# Shaping an antibody against acylphosphatase

A tyrosine sits on a strand of acylphosphatase from Planctomycetota, between an acidic patch and a stretch of hydrophobic side chains. This surface was the site for a designed antibody Fv. All structures here were predicted, and all binding outcomes were computed from them rather than measured.

Target sequence: MEKTALKVIFSGRVQGVGFRYNVLSLAGGYRISGYVRNLRDGTVELFAQGDESETEAFINAVCRRMDRYIQDQYRTIVPVEPAIKDFRIKY

Starting antibody: VH: QVQLVQSGAEVKKPGASVKVSCKASGYTYTYYKINWVRQAPGQGLEWIGVINTYKGNTWLDQKFKDRVTITVDKSTSTAYMELSSLRSEDTAVYYCARNSLRYDVLDYWGQGTLVTVSS VL: EIVLTQSPATLSLSPGERATLSCRASESDSNGRFKYLNWFQQKPGQPPKLLIHAVSYLASGVPSRFSGSGSGTDFTLTISSLEPEDFAVYFCQQSSMGLITFGGGTKVEIK

The two are predicted to dock like this:
């Protein structure tokens, strides 16, 4: 079984607009685990892992839902974190 | 088959400008960013900047901020990099390269455009 | 700004030998936005070709004799048994918020 883990940094007007709660709401429809958090530089970090197609579909859904607020995004593959089993807002 | 095809070699005098094109095919253009990277003869790779082809915003390395303009024409899937106030040290091969959809990594590169700056 | 320092500058080896190439980052990203490193191969007259992304993941079509490892600020590309086509220049590369830095390169040449 090959899980894929992605980290995405969203920039733009992404804090203070309900971004993290929208991501959390979307996460319930996908077989993924991870977290979403605000970073001090005004960006939002999303870590998501699961089956490759599920993880990509989830991130794409976030991009579609929040399109008006996202100026740019930066994706990178990262190691799977087996200890993370749910999806939550991380502070 | 992903392709990035660049414009032909240029010979320029100091003080002039050059505009290099990069035409993409084989994929959905606005789902990827286009980067510009140069390589002086016998030297390493130097990142110039990137454009988000969907939103149109750019980021440039600080060294180039005052001299480089990166643009796109979505209708032709073509990116452009214009470098002004050319100096002899700008002599290099200029590459365009695409960010991977899944990763922030340069997965496909153009063939390169030699720009020679000489008096 | 993150500086990538590659060593050695030149590695003179014979086919069949093991090559070990080093890349050191001047710092890790304090916000956790940059954690991983990519490797490229470049032959004369050609654009760079992606070998490894995210430290250790082989790009499509890259032979298994190539491997990557490392963490923090220290990263390694290993070629377990050099083939004639592996004599080239190798670059490491990092990305943070779309800003990209390349190492200076390691030339692997035939002894």
């Amino acid at each position: 079984m090959e899980k894929t883990a992605l980290k995405v940094i969203f920039s733009g007007r992404v804090q203070g607009v309900g971004f993290r709660y929208n991501v959390l709401s979307l996460a319930g429809g996908y077989r993924i685990s991870g977290y979403v958090r605000n970073l001090r530089d005004g960006t939002v970090e999303l870590f998501a892992q699961g089956d490759e197609s599920e993880t990509e579909a989830f991130i794409n859904a976030v991009c579609r839902r929040m399109d008006r607020y996202i100026q740019d995004q930066y994706r990178t593959i990262v190691p799977v974190e087996p200890a993370i089993k749910d999806f939550r807002i991380k502070y | 088959q992903v392709q990035l095809v660049q414009s032909g070699a240029e010979v320029k005098k100091p003080g002039a400008s050059v505009k290099v094109s990069c035409k993409a095919s084989g994929y959905t253009y606005t789902y990827y960013k286009i980067n510009w990277v140069r390589q002086a003869p016998g030297q390493g790779l130097e990142w110039i900047g990137v454009i988000n082809t969907y939103k149109g915003n750019t980021w440039l390395d600080q060294k180039f901020k005052d001299r480089v303009t990166i643009t796109v024409d979505k209708s032709t899937s073509t990116a452009y990099m214009e470098l002004s106030s050319l100096r002899s040290e700008d002599t290099a091969v200029y590459y365009c390269a695409r960010n991977s959809l899944r990763y922030d990594v340069l997965d496909y590169w153009g063939q390169g455009t030699l720009v020679t700056v000489s008096s | 700004e993150i500086v990538l320092t590659q060593s050695p500058a030149t590695l003179s080896l014979s086919p069949g030998e093991r090559a070990t190439l080093s890349c050191r980052a001047s710092e890790s990203d304090s916000n956790g936005r940059f954690k991983y490193l990519n490797w490229f191969q470049q032959k004369p007259g050609q654009p760079p070709k992606l070998l490894i992304h995210a430290v250790s993941y082989l790009a499509s079509g890259v032979p298994s004799r190539f491997s990557g490892s490392g963490s923090g600020t220290d990263f390694t590309l290993t070629i377990s048994s050099l083939e004639p086509e592996d004599f080239a220049v190798y670059f490491c590369q990092q990305s943070s918020m779309g800003l990209i830095t390349f190492g200076g390169g390691t030339k692997v040449e035939i002894k």

Antibody residues carry H: (heavy) or L: (light) and are numbered sequentially along each chain; unprefixed residues belong to the target. Initially, CDR-H2 faced Asp67, Gln71 and Asp72, CDR-H3 reached Glu52, Arg75 and Ile77, and the light chain touched Ile9, Asp41, Tyr74 and Ile77. Each mutant was built on the current lead, beginning with this design.

## Along the central strand

The first mutant was H:Leu101→Val/L:Ala54→Ile/L:Gly98→Glu. The leucine had grazed Arg75, the alanine had rested against Ile77, and the glycine had brushed Tyr74. In the prediction, these replacements made the antibody less sticky. No reliable pose emerged, so contacts could not explain why.

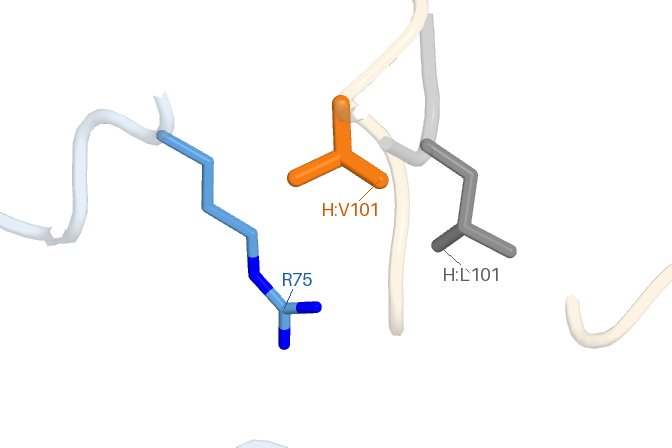
H:Leu101→Val beside Arg75, with the old side chain gray, the new one orange and the target blue. Each close-up shows one of several predicted models, with close polar atoms joined by dashes; a bond that most other predictions lack is treated as absent in the text.

In H:Tyr31→Asn/H:Tyr54→His/L:Tyr36→Glu, the first tyrosine had lacked a stable contact, the second had packed against and hydrogen-bonded to Asp67, and the third had skimmed Ile77. Applied to the starting design, the set was predicted to favor binding and became the current lead. H:His54 kept the Asp67 bond, H:Asn31 stayed unengaged, and L:Glu36 gained a hydrogen bond to Thr76. A carboxylate suits a threonine hydroxyl, so that pairing may have contributed.

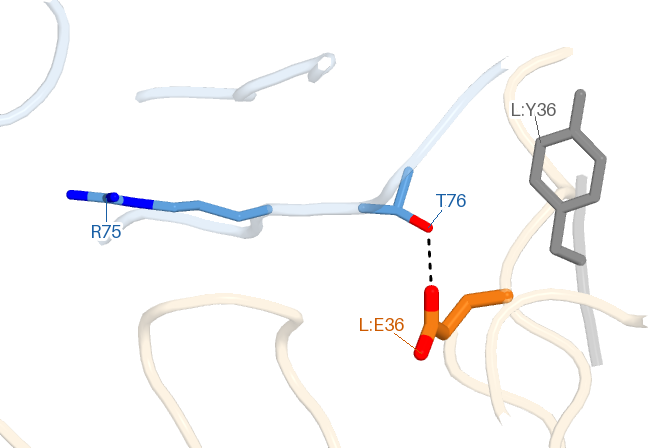
L:Tyr36→Glu near Arg75 and Thr76, with the old antibody overlaid on the new pose.

Next came H:Thr30→Met/H:Asp104→Ser/L:Phe34→Tyr. Only the aspartate had touched the target, by then just lightly, at Tyr74 and Arg75. In the calculation, the combination helped binding, and it was carried forward. H:Ser104 nestled against both residues and hydrogen-bonded to the Arg75 backbone, while L:Tyr34 reached Lys7 and Val78. A small, neutral hydroxyl group plausibly fitted the strand better than a carboxylate, although its effect was not isolated.

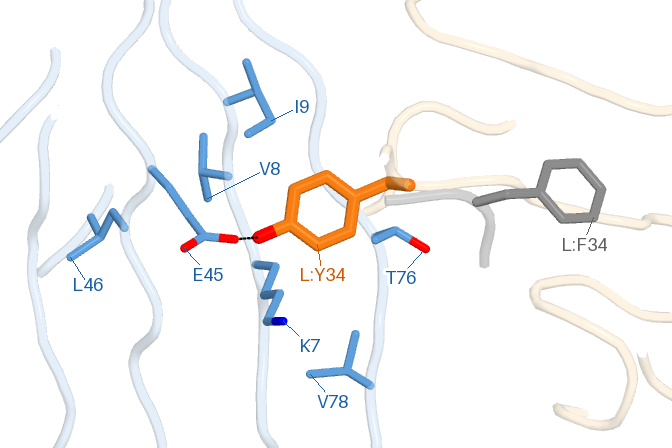
L:Phe34→Tyr among Lys7, Ile9, Thr76 and Val78.

The mutant H:Lys33→Arg/H:Arg102→Tyr/L:Glu36→Trp/L:Tyr57→Val altered a lysine paired with Asp72, an arginine paired with Glu52 and Glu56, the glutamate bonded to Thr76, and a ring lying on Ile77. With these in place, the modelled antibody fell far short of the current lead. The pose shifted, H:Arg33 only grazed the target, and L:Val57 lost contact. H:Tyr102 found Leu6, Arg75, Ile77 and a Glu56 hydrogen bond, and L:Trp36 leaned on Thr76, but these apparently could not repay the lost salt bridges.

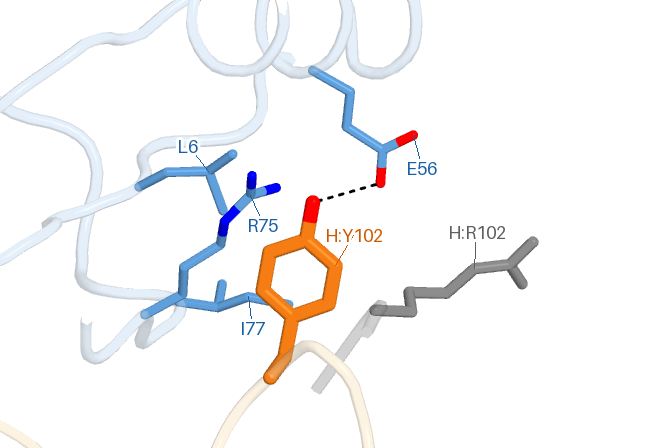
H:Arg102→Tyr with Leu6, Glu56, Arg75 and Ile77, the old antibody overlaid on the new pose.

## The CDR3 loops and their neighbors

Before H:Leu101→Glu/L:Ser96→Asn, the leucine's backbone had hydrogen-bonded to Arg75, and the serine had had no lasting partner. The model suggested higher affinity, and this mutant became the current lead. H:Glu101 merely brushed Arg75, and L:Asn96 stayed free. Elsewhere, H:Met30 met Asp67, H:Asn57 regained a bond to Asp72, and L:Tyr34 traded Lys7 for Tyr74, which L:Ser95 released. The benefit may therefore have been indirect.

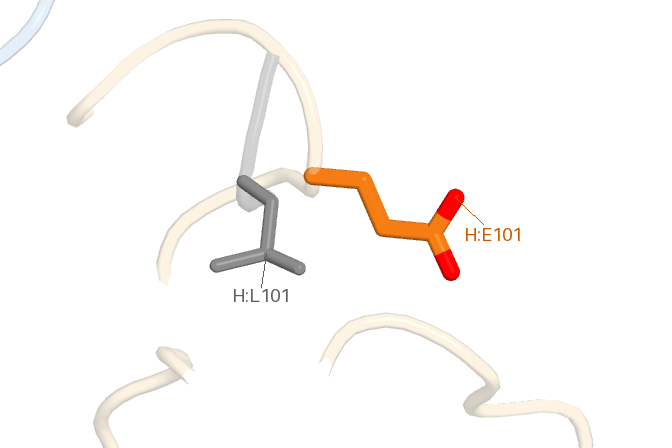
H:Leu101→Glu, with no target residue near enough to draw.

In H:Tyr103→Asn/L:Tyr34→Phe/L:Gly98→Asp, the heavy-chain tyrosine had covered Leu6 and Ile77, the light-chain one had covered Ile9, Tyr74 and Thr76, and the glycine had skimmed Tyr74. With these replacements, engagement was expected to be impaired. L:Phe34 retained its predecessor's packing, but H:Asn103 lost Leu6, and L:Asp98 sat close to Asp72. Charge repulsion and reduced hydrophobic cover were both plausible costs.

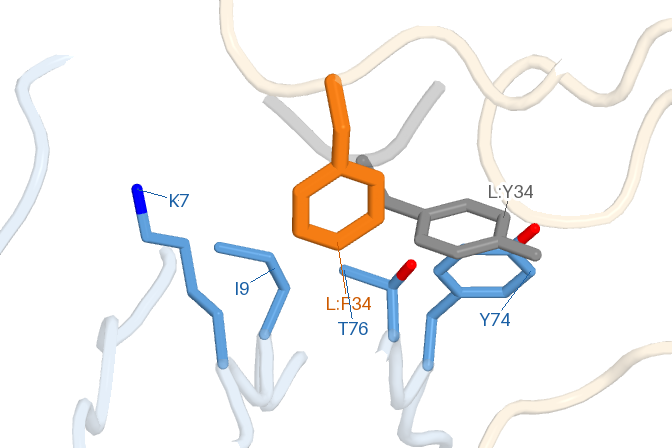
L:Tyr34→Phe with Lys7, Ile9, Tyr74 and Thr76, the old antibody overlaid on the new pose.

The set H:Glu101→Asp/H:Arg102→Thr/L:Gly98→Ile changed the arginine bridging Glu52 and Glu56, along with residues in glancing contact with Arg75 and Tyr74. It rendered the modelled antibody far less sticky. All three new residues made only faint contacts. Threonine has neither arginine's reach nor its charge, so the missing salt bridges probably mattered.

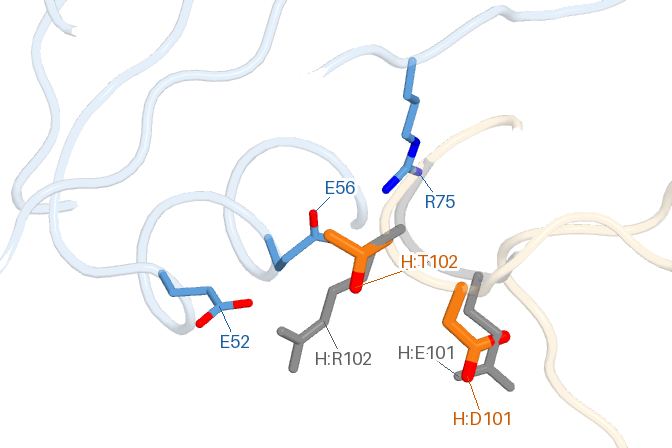
H:Arg102→Thr/H:Glu101→Asp near Glu52, Glu56 and Arg75.

## CDR-L1 and the face around Ile9

In H:Met30→Asn/H:His54→Arg/L:Arg33→Thr/L:Ala54→Thr, both heavy-chain residues had contacted Asp67, the arginine had formed a salt bridge with Asp41, and the alanine had grazed Thr76 and Ile77. Applied to the current lead, the set strongly disfavored predicted binding. H:Arg54 paired with Asp67 and L:Thr54 met Ile77, but H:Asn30 disengaged and L:Thr33 only brushed Lys7. Losing Asp41, together with some CDR-H3 packing, may have outweighed the gains.

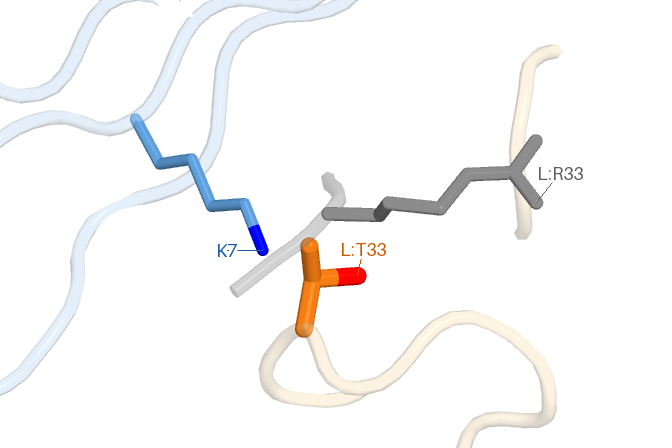
L:Arg33→Thr near Lys7, with the old antibody overlaid on the new pose.

The mutant H:Ser104→Gly/L:Tyr34→Asp/L:Met97→Val changed three residues packed around Tyr74. The serine had also bonded to the Arg75 backbone, and the other two had touched Ile9. Evaluated computationally, it hurt binding badly. H:Gly104 and L:Val97 kept only marginal contacts, and L:Asp34 had no stable one. The shorter side chains probably left this largely nonpolar surface uncovered.

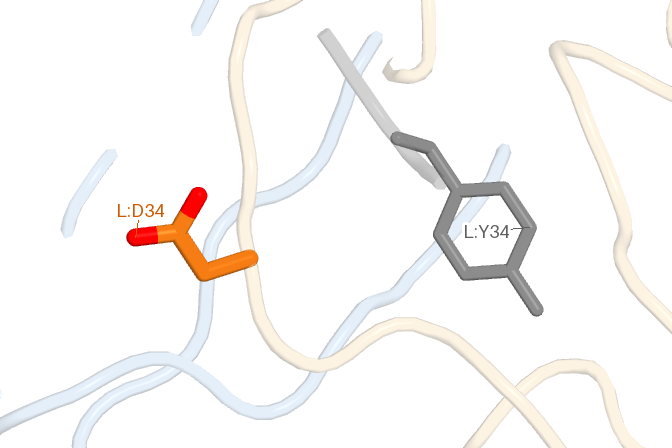
L:Tyr34→Asp, with the old antibody overlaid on the new pose and no target residue within drawing range.

Of the residues changed by H:Ser100→Gly/L:Arg33→Tyr/L:Val55→Thr/L:Ser95→Gln, only the arginine had held the target, through Asp41. With these in place, the antibody was predicted to outperform the current lead, and it took over that role. L:Tyr33 lay against Ile9, Leu39 and Asp41, its backbone bonding to Lys7. L:Gln95 brushed Tyr74, whose hydrogen bond moved from the backbone of L:Met97 to that of L:Gly98. Broad ring packing may have more than replaced the salt bridge, which threonine had not managed.

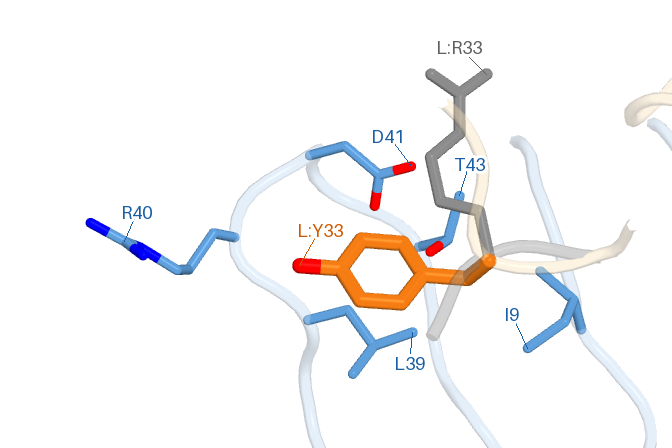
L:Arg33→Tyr among Ile9, Leu39, Arg40, Asp41 and Thr43.

Then H:Ser104→Tyr/L:Tyr33→Trp/L:Glu36→Phe/L:Ala54→Val enlarged the serine bonded to Arg75, the ring on Ile9 and Leu39, the glutamate bonded to Thr76, and the alanine near Ile77. The model put affinity much lower than before. Each new side chain found some packing, but the hydrogen bonds from these positions to Arg75, Lys7 and Thr76 disappeared. Bulk seemed a poor substitute for well-placed polar groups.

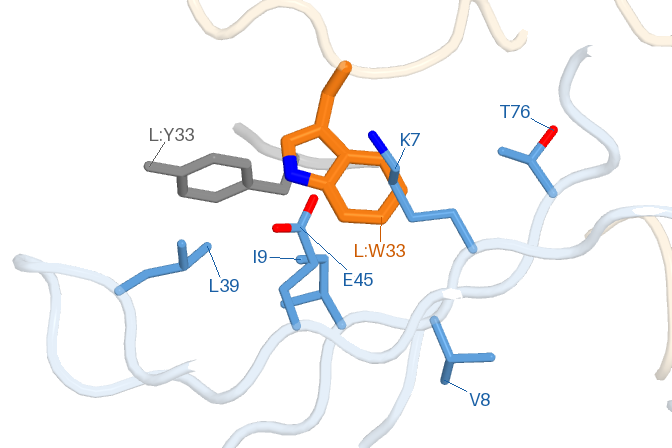
L:Tyr33→Trp near Lys7, Ile9, Leu39 and Thr76, with the old antibody overlaid on the new pose.

## The heavy chain from Asp67 to Ile77

In H:Lys55→Arg/L:Tyr33→Lys/L:Gly98→Ser, the lysine had paired with Asp67 and bonded to the backbone there and at Ile70. The tyrosine had covered Ile9 and Leu39, and the glycine had bonded to Tyr74. Engagement was expected to suffer. H:Arg55 preserved the lysine's interactions, but L:Lys33 scarcely reached Lys7. L:Ser98 bonded to Asp72, while H:Asn52 lost its bonds to Gln71 and Asp72, and H:Asn57 its bond to Gln71. The missing ring and the disturbed network were likelier causes than the arginine.

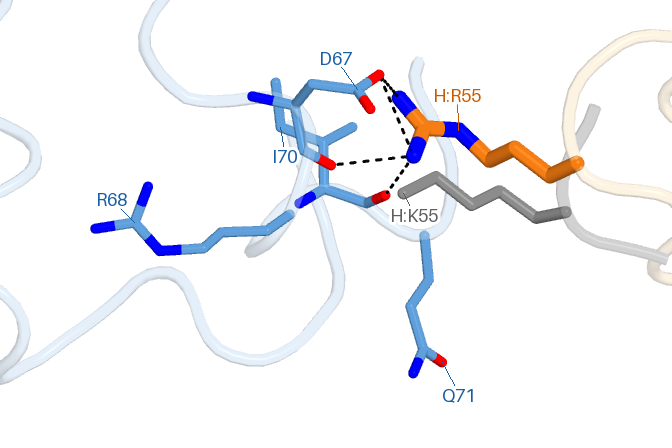
H:Lys55→Arg beside Asp67, Arg68, Ile70 and Gln71.

The mutant H:Lys55→Leu/H:Asn57→Gln/H:Trp59→Asn replaced that same lysine, the asparagine bonded to Gln71 and Asp72, and a tryptophan skimming Asp72 and Tyr74. It made the antibody far less sticky in the prediction. No dependable pose was found, so any explanation is tentative, but leucine cannot supply lysine's charge or side-chain hydrogen bonds.

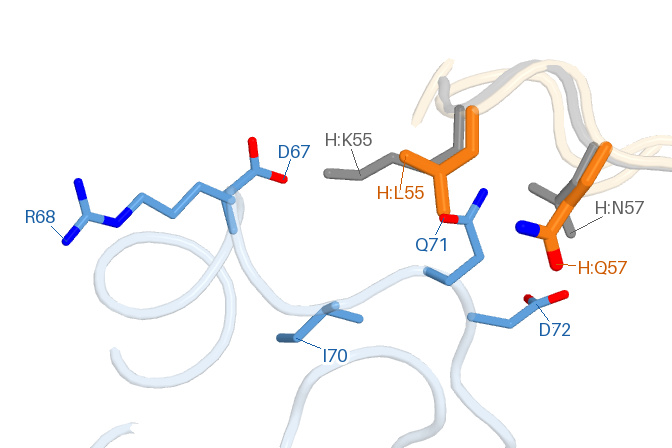
H:Lys55→Leu/H:Asn57→Gln overlaid on the earlier pose, near Asp67, Ile70, Gln71 and Asp72.

In H:Met30→Thr/H:Asn31→Gly/H:Ser104→Pro, the first two residues had lightly touched Arg64 and Gln73, while the serine had gripped the Arg75 backbone. Applied to the current lead, the set heavily disfavored computed binding. Neither CDR-H1 replacement held a contact, and H:Pro104 rested on Arg75 without hydrogen bonds. Proline lacks both a backbone NH and a hydroxyl, which probably contributed.

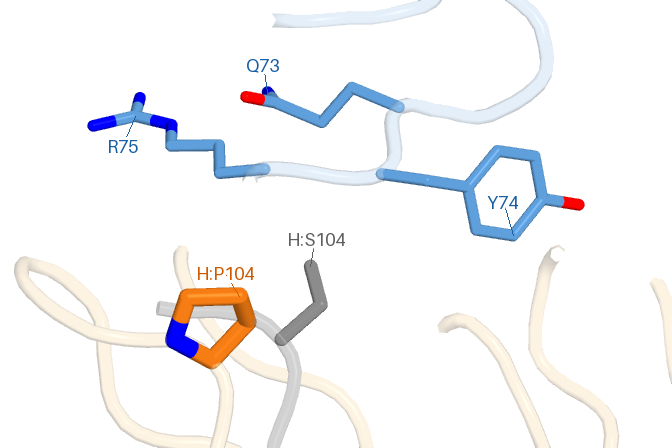
H:Ser104→Pro beside Gln73, Tyr74 and Arg75.

The set H:Asn57→Ile/H:Tyr103→Met/L:Tyr33→Phe/L:Ala54→Ser changed the partner of Gln71 and Asp72, the ring on Leu6 and Ile77, the ring on Ile9 and Leu39, and the alanine beside Thr76. In the calculation, it hurt binding severely. Without a trustworthy pose, the loss could not be traced to any one replacement.

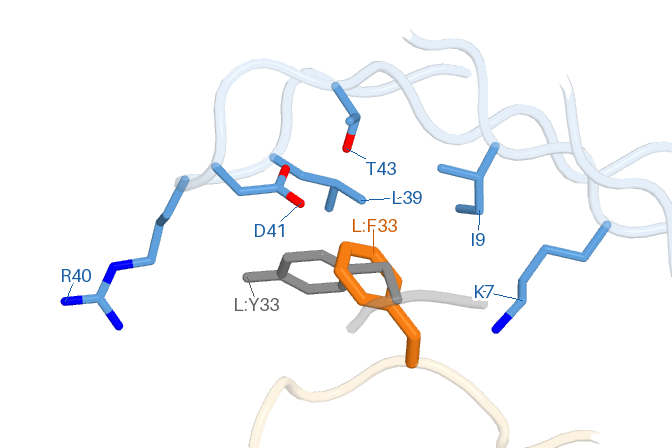
L:Tyr33→Phe overlaid on the earlier pose, near Lys7, Ile9, Leu39 and Asp41.

## The whole interface

The best design was the mutant that added H:Ser100→Gly/L:Arg33→Tyr/L:Val55→Thr/L:Ser95→Gln. It inherited H:Tyr31→Asn/H:Tyr54→His/L:Tyr36→Glu, H:Thr30→Met/H:Asp104→Ser/L:Phe34→Tyr and H:Leu101→Glu/L:Ser96→Asn. Its predicted binding was far better than the starting antibody's, and its interface was modelled with confidence.

Final antibody: VH: QVQLVQSGAEVKKPGASVKVSCKASGYTYMNYKINWVRQAPGQGLEWIGVINTHKGNTWLDQKFKDRVTITVDKSTSTAYMELSSLRSEDTAVYYCARNGERYSVLDYWGQGTLVTVSS VL: EIVLTQSPATLSLSPGERATLSCRASESDSNGYYKELNWFQQKPGQPPKLLIHATSYLASGVPSRFSGSGSGTDFTLTISSLEPEDFAVYFCQQQNMGLITFGGGTKVEIK

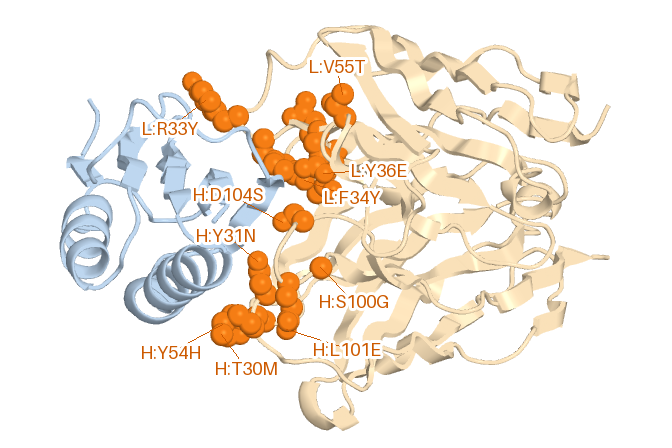
The final complex, with the target pale blue, the antibody pale orange and side chains that differ from the start as orange spheres.

Because replacements always came in groups, single-position preferences remain inferences. The predictions favored positive charges facing the target's acids: H:Lys33 at Asp72, H:Lys55 at Asp67, and H:Arg102 at Glu52 and Glu56. They also favored a row of hydrogen-bonding partners: H:His54 for Asp67, H:Asn52 and H:Asn57 for Gln71 and Asp72, small H:Ser104 for the Arg75 backbone, and L:Glu36 for Thr76.

Nonpolar surfaces were best served by rings and methionine, with L:Tyr33, L:Tyr34 and L:Met97 over the patch formed by Ile9, Leu39 and Tyr74, and H:Tyr103, L:His53 and L:Tyr57 around Ile77. The models disfavored sets that shortened these side chains, removed the heavy-chain salt bridges, exchanged hydrogen bonds for bulk, or put glycine, proline or tyrosine in place of H:Ser104. They also favored leaving L:Gly98 alone, since an acid there could crowd the like charge of Asp72.